Target, a DUF4352 domain-containing protein from uncultured Acetatifactor sp.: MKIPRSYEEPQEETKDKYHVGDTWENKTLRMTYTSCYEFTEYNQYNAPADGNKIICAEFEFENIGSSDTTVMYTDFHGYADGYEVNQSYAPDGTGMDFSVKMSAGRKGTGKVAFEVPEGAQEIEIEFSPNFWTSENVIFVYE

Starting binder, a three-helix minibinder of 65 residues: DERELFRRIQAILNRILRKLKRKGLYDLASIVLEIFHEYVRRAVEGDPKALEELYEIFKAIDEAV

Backbone model:
Amino acid sequence: MKIPRSYEEPQEETKDKYHVGDTWENKTLRMTYTSCYEFTEYNQYNAPADGNKIICAEFEFENIGSSDTTVMYTDFHGYADGYEVNQSYAPDGTGMDFSVKMSAGRKGTGKVAFEVPEGAQEIEIEFSPNFWTSENVIFVYE
Amino acid sequence: DERELFRRIQAILNRILRKLKRKGLYDLASIVLEIFHEYVRRAVEGDPKALEELYEIFKAIDEAV
Repeated sequence: MKIPRSYEEPQEETKDKYHVGDTWENKTLRMTYTSCYEFTEYNQYNAPADGNKIICAEFEFENIGSSDTTVMYTDFHGYADGYEVNQSYAPDGTGMDFSVKMSAGRKGTGKVAFEVPEGAQEIEIEFSPNFWTSENVIFVYE
Repeated sequence: DERELFRRIQAILNRILRKLKRKGLYDLASIVLEIFHEYVRRAVEGDPKALEELYEIFKAIDEAV
């Protein structure tokens, strides 16, 4: 007869939604969702189409692993009410300078921008740290 | 028109960066982004040739990678 154990399986929820101020991490990367806001000071290249607006989200990163890691804006995808939306170029250029290479223990920051319908009710930003896996993180724009 | 040219530049940039990332060439990806930001800054400041020059540079990079 086998003696039962107090724990039987490691189980975890993998798709929590994150809000401004929250931190997510895996074995190699820590991310803090630092701010989000609507951007309204357009230039001739990033003005949204009529009926749309530009939203921005900002993050801090820390390499908590033992080897180099890189986060790029192409690792992010935006959704408005379940439909994927296009990334936008932020007028100050910081939204698309987001290629942050970090050696072990180093930190970085990044900003992404998306064009969404003005009436969108649920806007989400999805981060995919590695295209080899299905490890996706959802950040809520609010 | 200049907005359509910018959109085409962004599409090529995204394609270049994805290729470079898949090859593990992150230093080159950072250099490509530095080029993008410099030329866009020139365009925003009124340089009428900046986007056309950037488009040709990115077409060449895209063909090479």

The site combined loops with stretches of strand and helix. At one end, the target's loop tyrosines Y45 and Y89 met a cluster of binder side chains that included F6, F36 and A43. Further along, binder N14, L17 and K21 faced target M72, Y73 and D75, while binder D27 formed a salt bridge with target K101. All structures and binding effects described here were computed, not observed.

The first design, V40N/A43M, was checked in silico and looked like a downgrade. Binder N40 and M43 still lay against target Y89 and Y45, respectively, and binder H37 reached Y89, but Y45 lost its hydrogen bond from binder E2 and its contact with binder V44. That looser hold on the tyrosine may have been the cost, and the starting binder remained the running best.

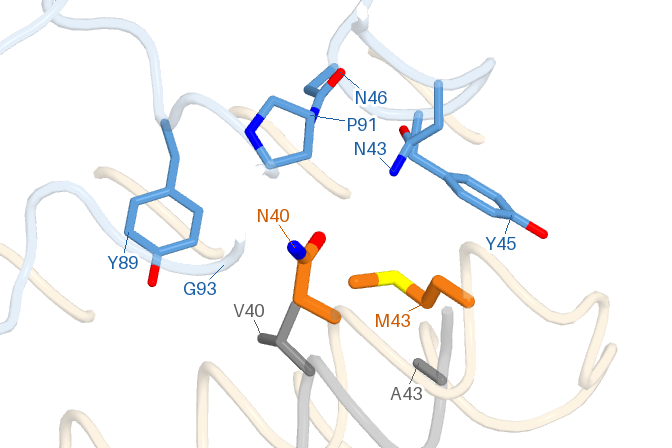
V40N/A43M near target Y45 and Y89, with old side chains in gray, new ones in orange and target residues in blue. The close-ups each come from a single predicted structure, whose polar contacts are dashed; a bond that most other predictions lack is treated as absent in the text.

E2P/F36M, applied to the starting binder, yielded about the same predicted binding. Proline gave up the hydrogen bond to target Y45 but still touched that residue, and methionine took over the phenylalanine's contact with target Y89. New contacts from binder R3 and F6 may have offset the loss. Neither mutation was kept.

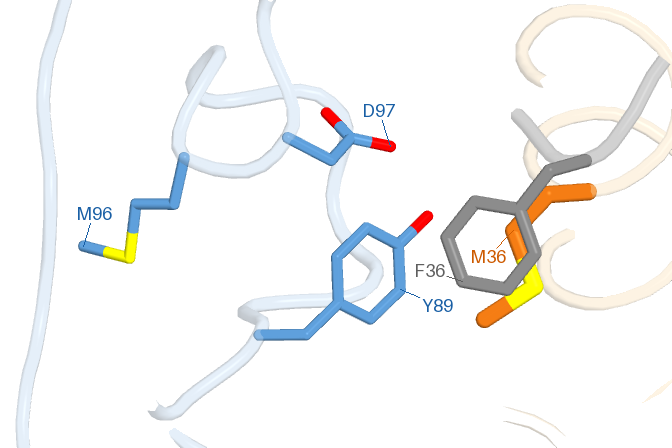
F36M beside target Y89, M96 and D97.

The Q10F/S30D variant was predicted to bind much more tightly than the running best. Binder Q10 had only grazed target Y89 and M96, whereas F10 nestled among target Y73, Q87, S88 and Y89. On the second helix, D30 replaced a scarcely engaged serine and formed a salt bridge with target K101. An aromatic ring filling an underused space and an acid meeting a lysine could each have helped. Both were carried forward in the new running best.

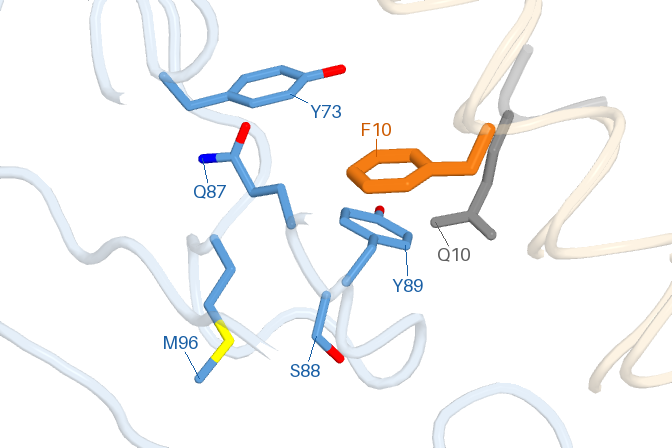
Q10F among target Y73, Q87, S88 and Y89.

When binding was modelled for L13F/N14L/F36Y/H37V, it came out far weaker than for the running best. Binder F13 and Y36 both reached target F98, but L14 could not keep the asparagine's hydrogen bond to target Y73, and V37 lost the histidine's hold on target D97. Binder F10 and L17 also left Y73, so the larger rings may have shifted how the helices sat.

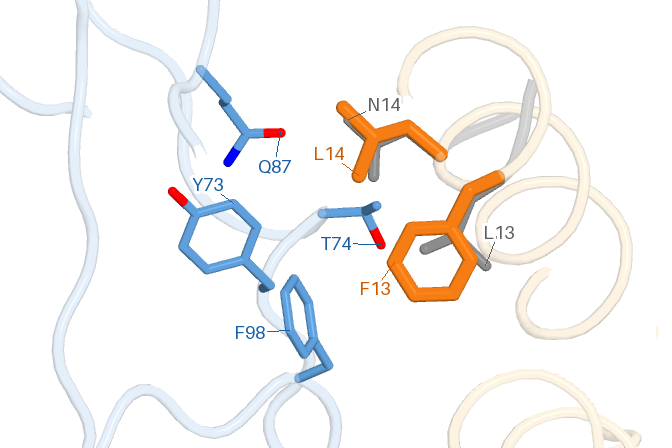
N14L and L13F with target Y73, T74, Q87 and F98.

E2S/R3V/R18F/L51A amounted to a large downgrade in predicted binding. Binder S2 still hydrogen-bonded to target Q44, but valine could not replace the bonds from binder R3 to the backbone of target A47 and P48. Binder F18 and A51 lost touch with target T74 and Y45, respectively. The interface thinned at both ends, which plausibly explained the result.

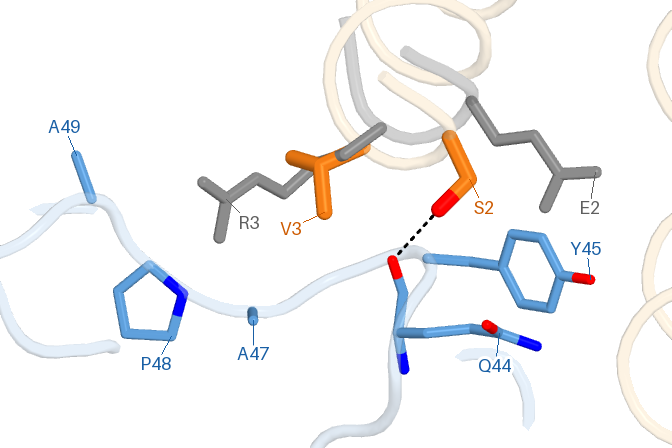
R3V and E2S beside target Q44, Y45, A47 and P48.

Checked in silico, E2R/F6M/R7V/L51E looked like a severe downgrade. Binder R7 had hydrogen-bonded to the backbone of target A47 and paired with target E115, and valine did neither. Binder M6 and E51 no longer touched target Y45. A hydrogen bond from binder R2 to that tyrosine and a salt bridge from binder R3 to E115 apparently fell short of compensating.

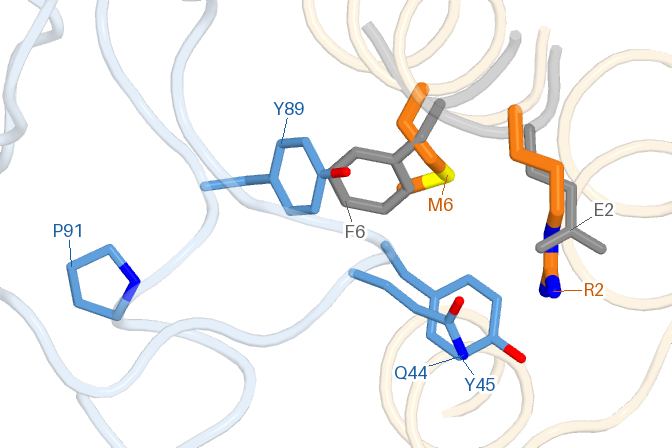
F6M and E2R near target Q44, Y45 and Y89.

Applied to the running best, N14L/L33G/H37R/V44L yielded a much tighter predicted binder. Binder L14 lay against target Y73 and T74 without the former hydrogen bond. Binder R37 formed a salt bridge with target D97 and bonded to the backbone of target M96, while the longer L44 rested against target N43 and Y45. Glycine removed a side chain that had hardly met the target, perhaps making room, since binder F10 and L13 now reached target F98.

All four mutations were carried forward, and none could be credited alone. N14L had also appeared in a design that fared badly, a reminder that a group's outcome says little about any one member.

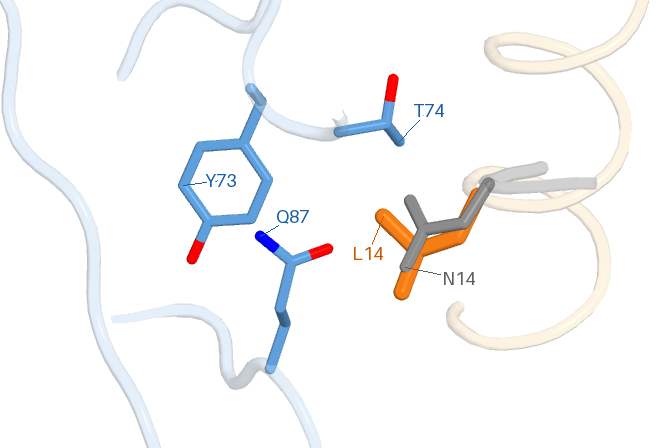
N14L beside target Y73, T74 and Q87.

The F10W/L14N variant was expected to bind far less tightly than the new running best. Tryptophan kept the phenylalanine's partners and added target Y73 and a hydrogen bond to the backbone of target Q87. However, the restored binder N14 only brushed target Y73 and T74, and binder R3 and K21 lost hydrogen bonds to the target backbone. The bigger ring may have gained locally at the expense of the overall fit.

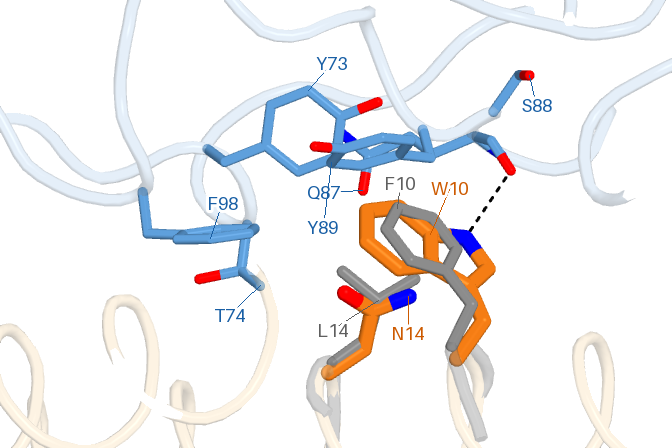
F10W/L14N among target Y73, T74, Q87, Y89 and F98.

For R3L/F10Y/D30E/L44E, computed binding was much weaker than for the running best. Binder Y10 hydrogen-bonded to the backbone of target S88 but left target Q87, and binder L3 lost target A47 and P48. Binder E30 kept the salt bridge to target K101 without the hydrogen bond to target S99. Binder E44 bonded to target N43, but the new polar contacts apparently did not repay the losses.

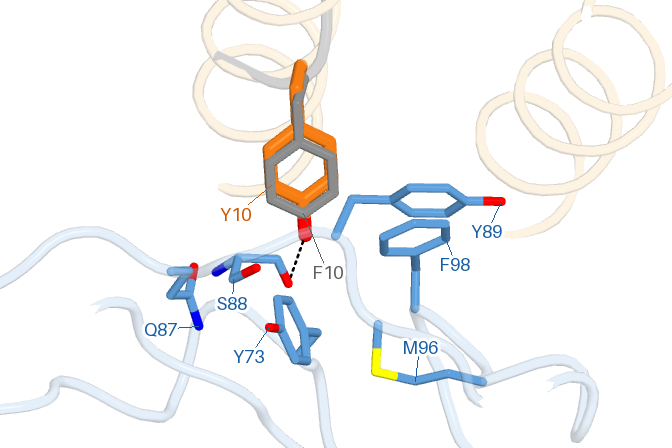
F10Y with target Q87, S88, Y89 and F98.

L17E/R37Y was best read as a major downgrade to predicted binding. Binder L17 had sat against the hydrophobic target residues M72 and F98. Glutamate left F98 and placed a charge beside target M72 and Y73, probably a poor setting for it. Binder Y37 lost the arginine's links to target M96 and D97 and merely skimmed target Y89.

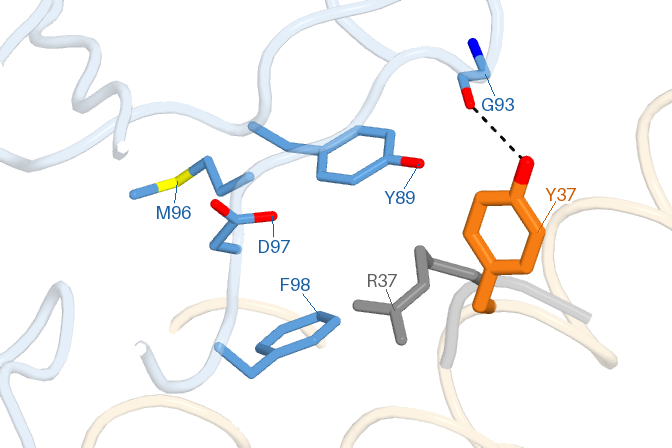
R37Y near target Y89, M96, D97 and F98.

An in silico check of F6M/F10L/F36I/R37V pointed to a steep downgrade. The binder could not be placed reliably on the target, so there were no new contacts to interpret. All three replaced phenylalanines had touched target Y89, and removing them together may have dismantled the aromatic center of the interface.

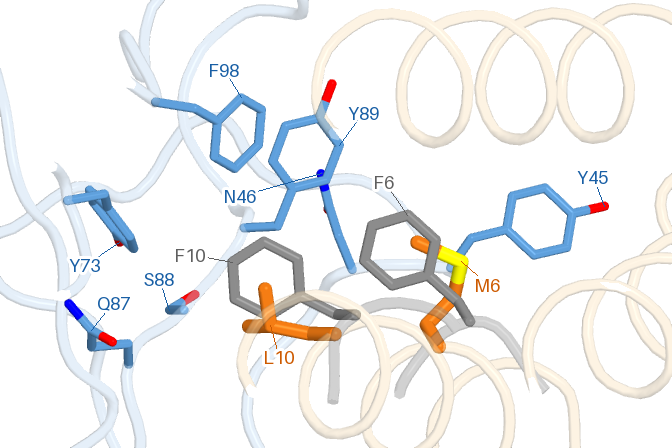
F10L and F6M with target Y45, Y73, Y89 and F98.

Introducing R7K/F10M/P48K/K59M yielded a much looser binder in the model. Lysine preserved the charge of binder R7 but not its bonds to target A47 and E115, suggesting that the arginine's reach and shape mattered. Binder M10 retained only target Y89 among the ring's partners. Binder positions 48 and 59 had no lasting contact with the target before or after.

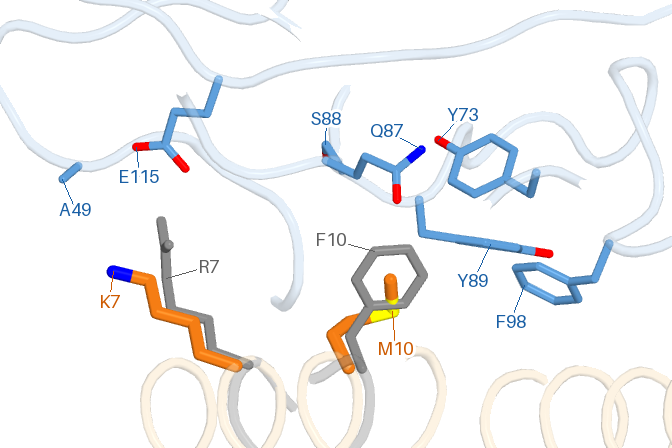
F10M and R7K near target A49, Y89, F98 and E115.

The E2D/L13P/L14I/R18L variant was predicted to bind far less tightly than the running best. The mutated residues kept most of their partners, although binder I14 lost target Y73. Further away, binder D30 lost its salt bridge to target K101. Proline lacks the backbone hydrogen that a helix relies on, so P13 may have distorted the binder's first helix.

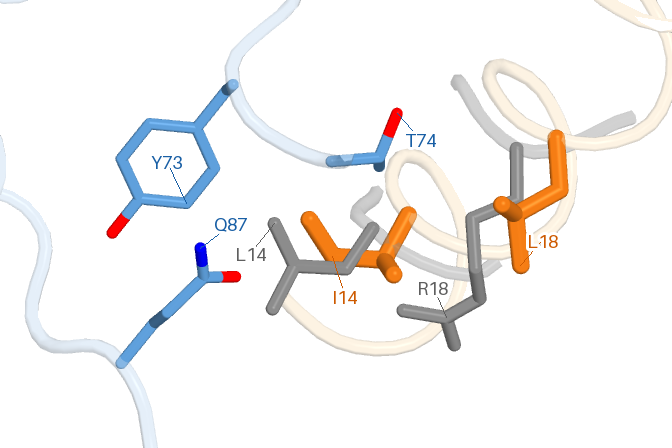
L14I and R18L beside target Y73, T74 and Q87.

Assessed for binding, R7F/F10Y came out far weaker than the running best in the calculation. Binder F7 found no steady partner to replace target A47 and E115. Binder Y10 hydrogen-bonded to target Y73 and the backbone of target S88, but lost target F98. Satisfying the added hydroxyl may have drawn the ring away from its hydrophobic seat.

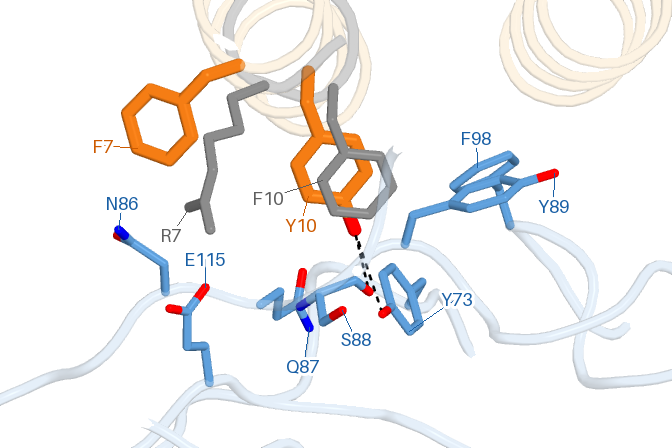
F10Y and R7F with target Y73, S88, F98 and E115.

F10Y/F36M counted as a large downgrade to predicted binding. Binder Y10 again traded target F98 for hydrogen bonds, and binder L14 slipped off target T74. Binder M36 kept target Y89 and F98. Because F36M had been tolerated in an earlier background, the tyrosine was the likelier cause, though it was never tested alone.

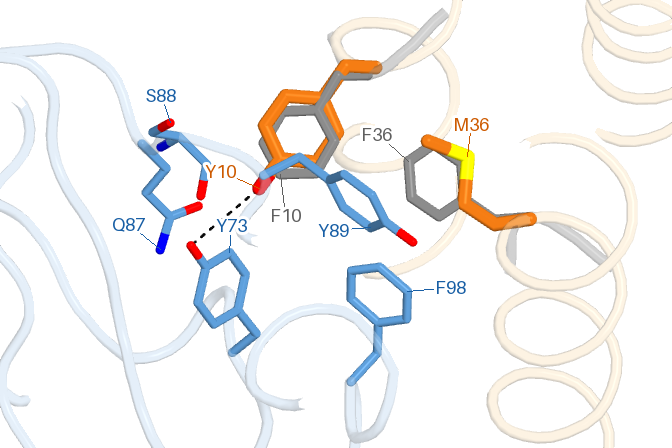
F10Y/F36M among target Y73, S88, Y89 and F98.

In silico, F10M/A43W looked like a substantial downgrade. The flexible binder M10 touched target S88 and Y89 but no longer spanned target Q87 and F98. Binder W43 lay against target Y45 and N46, yet the backbone hydrogen bond from that position to Y45 disappeared, as did binder F6's contact with it. The bulky ring may have crowded this end of the site.

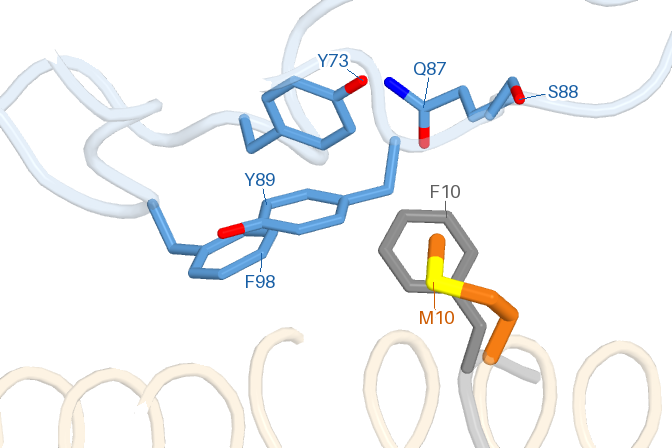
F10M beside target Q87, S88, Y89 and F98.

R3I/L17M/Y26N/V40P, applied to the running best, gave much looser predicted binding. Binder M17 preserved the leucine's contacts, but I3 gave up the arginine's grip on the loop around target Y45, and N26 scarcely reached target T70 and M72. Proline may also have bent the second helix, as nearby binder A43 and L44 each lost an interaction.

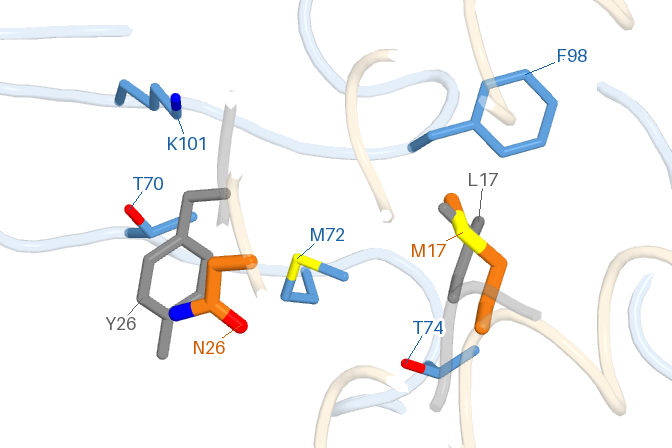
L17M and Y26N near target T70, M72 and F98.

The R3H/R37Q variant was expected to bind about as well as the running best. Binder H3 still touched target Y45 and hydrogen-bonded to the target backbone, at A47 instead of P48. Binder Q37 exchanged its links to target M96 and D97 for contact with target F98. The D97 salt bridge therefore seemed dispensable in this setting, but neither mutation was adopted.

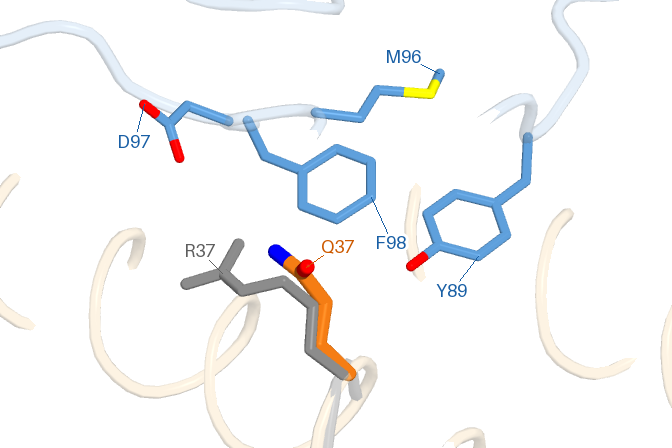
R37Q with target Y89, M96, D97 and F98.

The best design overall carried Q10F/N14L/S30D/L33G/H37R/V44L. It had a confidently modelled interface and was predicted to bind far more tightly than the starting binder.

Final binder: DERELFRRIFAILLRILRKLKRKGLYDLADIVGEIFREYVRRALEGDPKALEELYEIFKAIDEAV

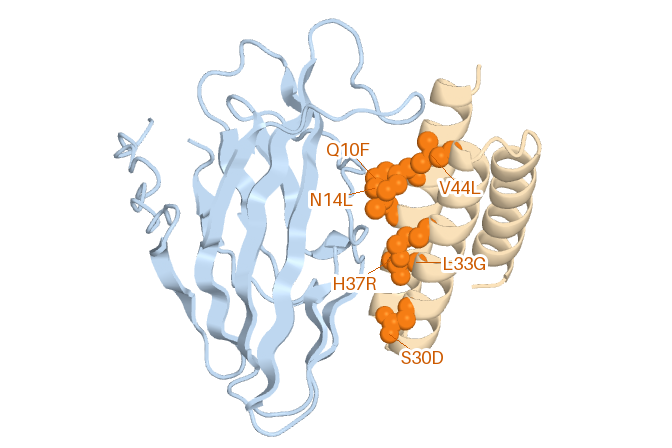
The final complex, with the target in pale blue, the binder in pale orange and side chains that differ from the start as orange spheres.

The predictions favored a hydrophobic center with polar anchors around it, although mutations always came in groups and individual roles remained inferences. At the center, phenylalanine at binder position 10 spanned target Q87, S88, Y89 and F98, supported by binder F6 and F36. Every design that replaced it with tyrosine, tryptophan, methionine or leucine fared much worse. Binder leucines 13, 14 and 17 covered target F98, Y73, T74 and M72, with binder Y26 reaching target T70 and a glycine at binder position 33 possibly allowing a closer approach. Around target Y45, the favored binder residues were nonpolar: F6, a small A43, L44 and L51.

At the edges, the predictions favored arginine at binder position 7 for target A47 and E115, a hydrogen-bond donor at position 3 for the neighboring loop backbone, aspartates at 27 and 30 for target K101, and the retained lysine at 21 for target D75. Binder position 37 accommodated arginine or glutamine. Designs fared poorly when they put proline in the middle of a helix, placed acids at the nonpolar binder positions 17, 44 or 51, or gained a hydrogen bond at position 10 while loosening the fit around it.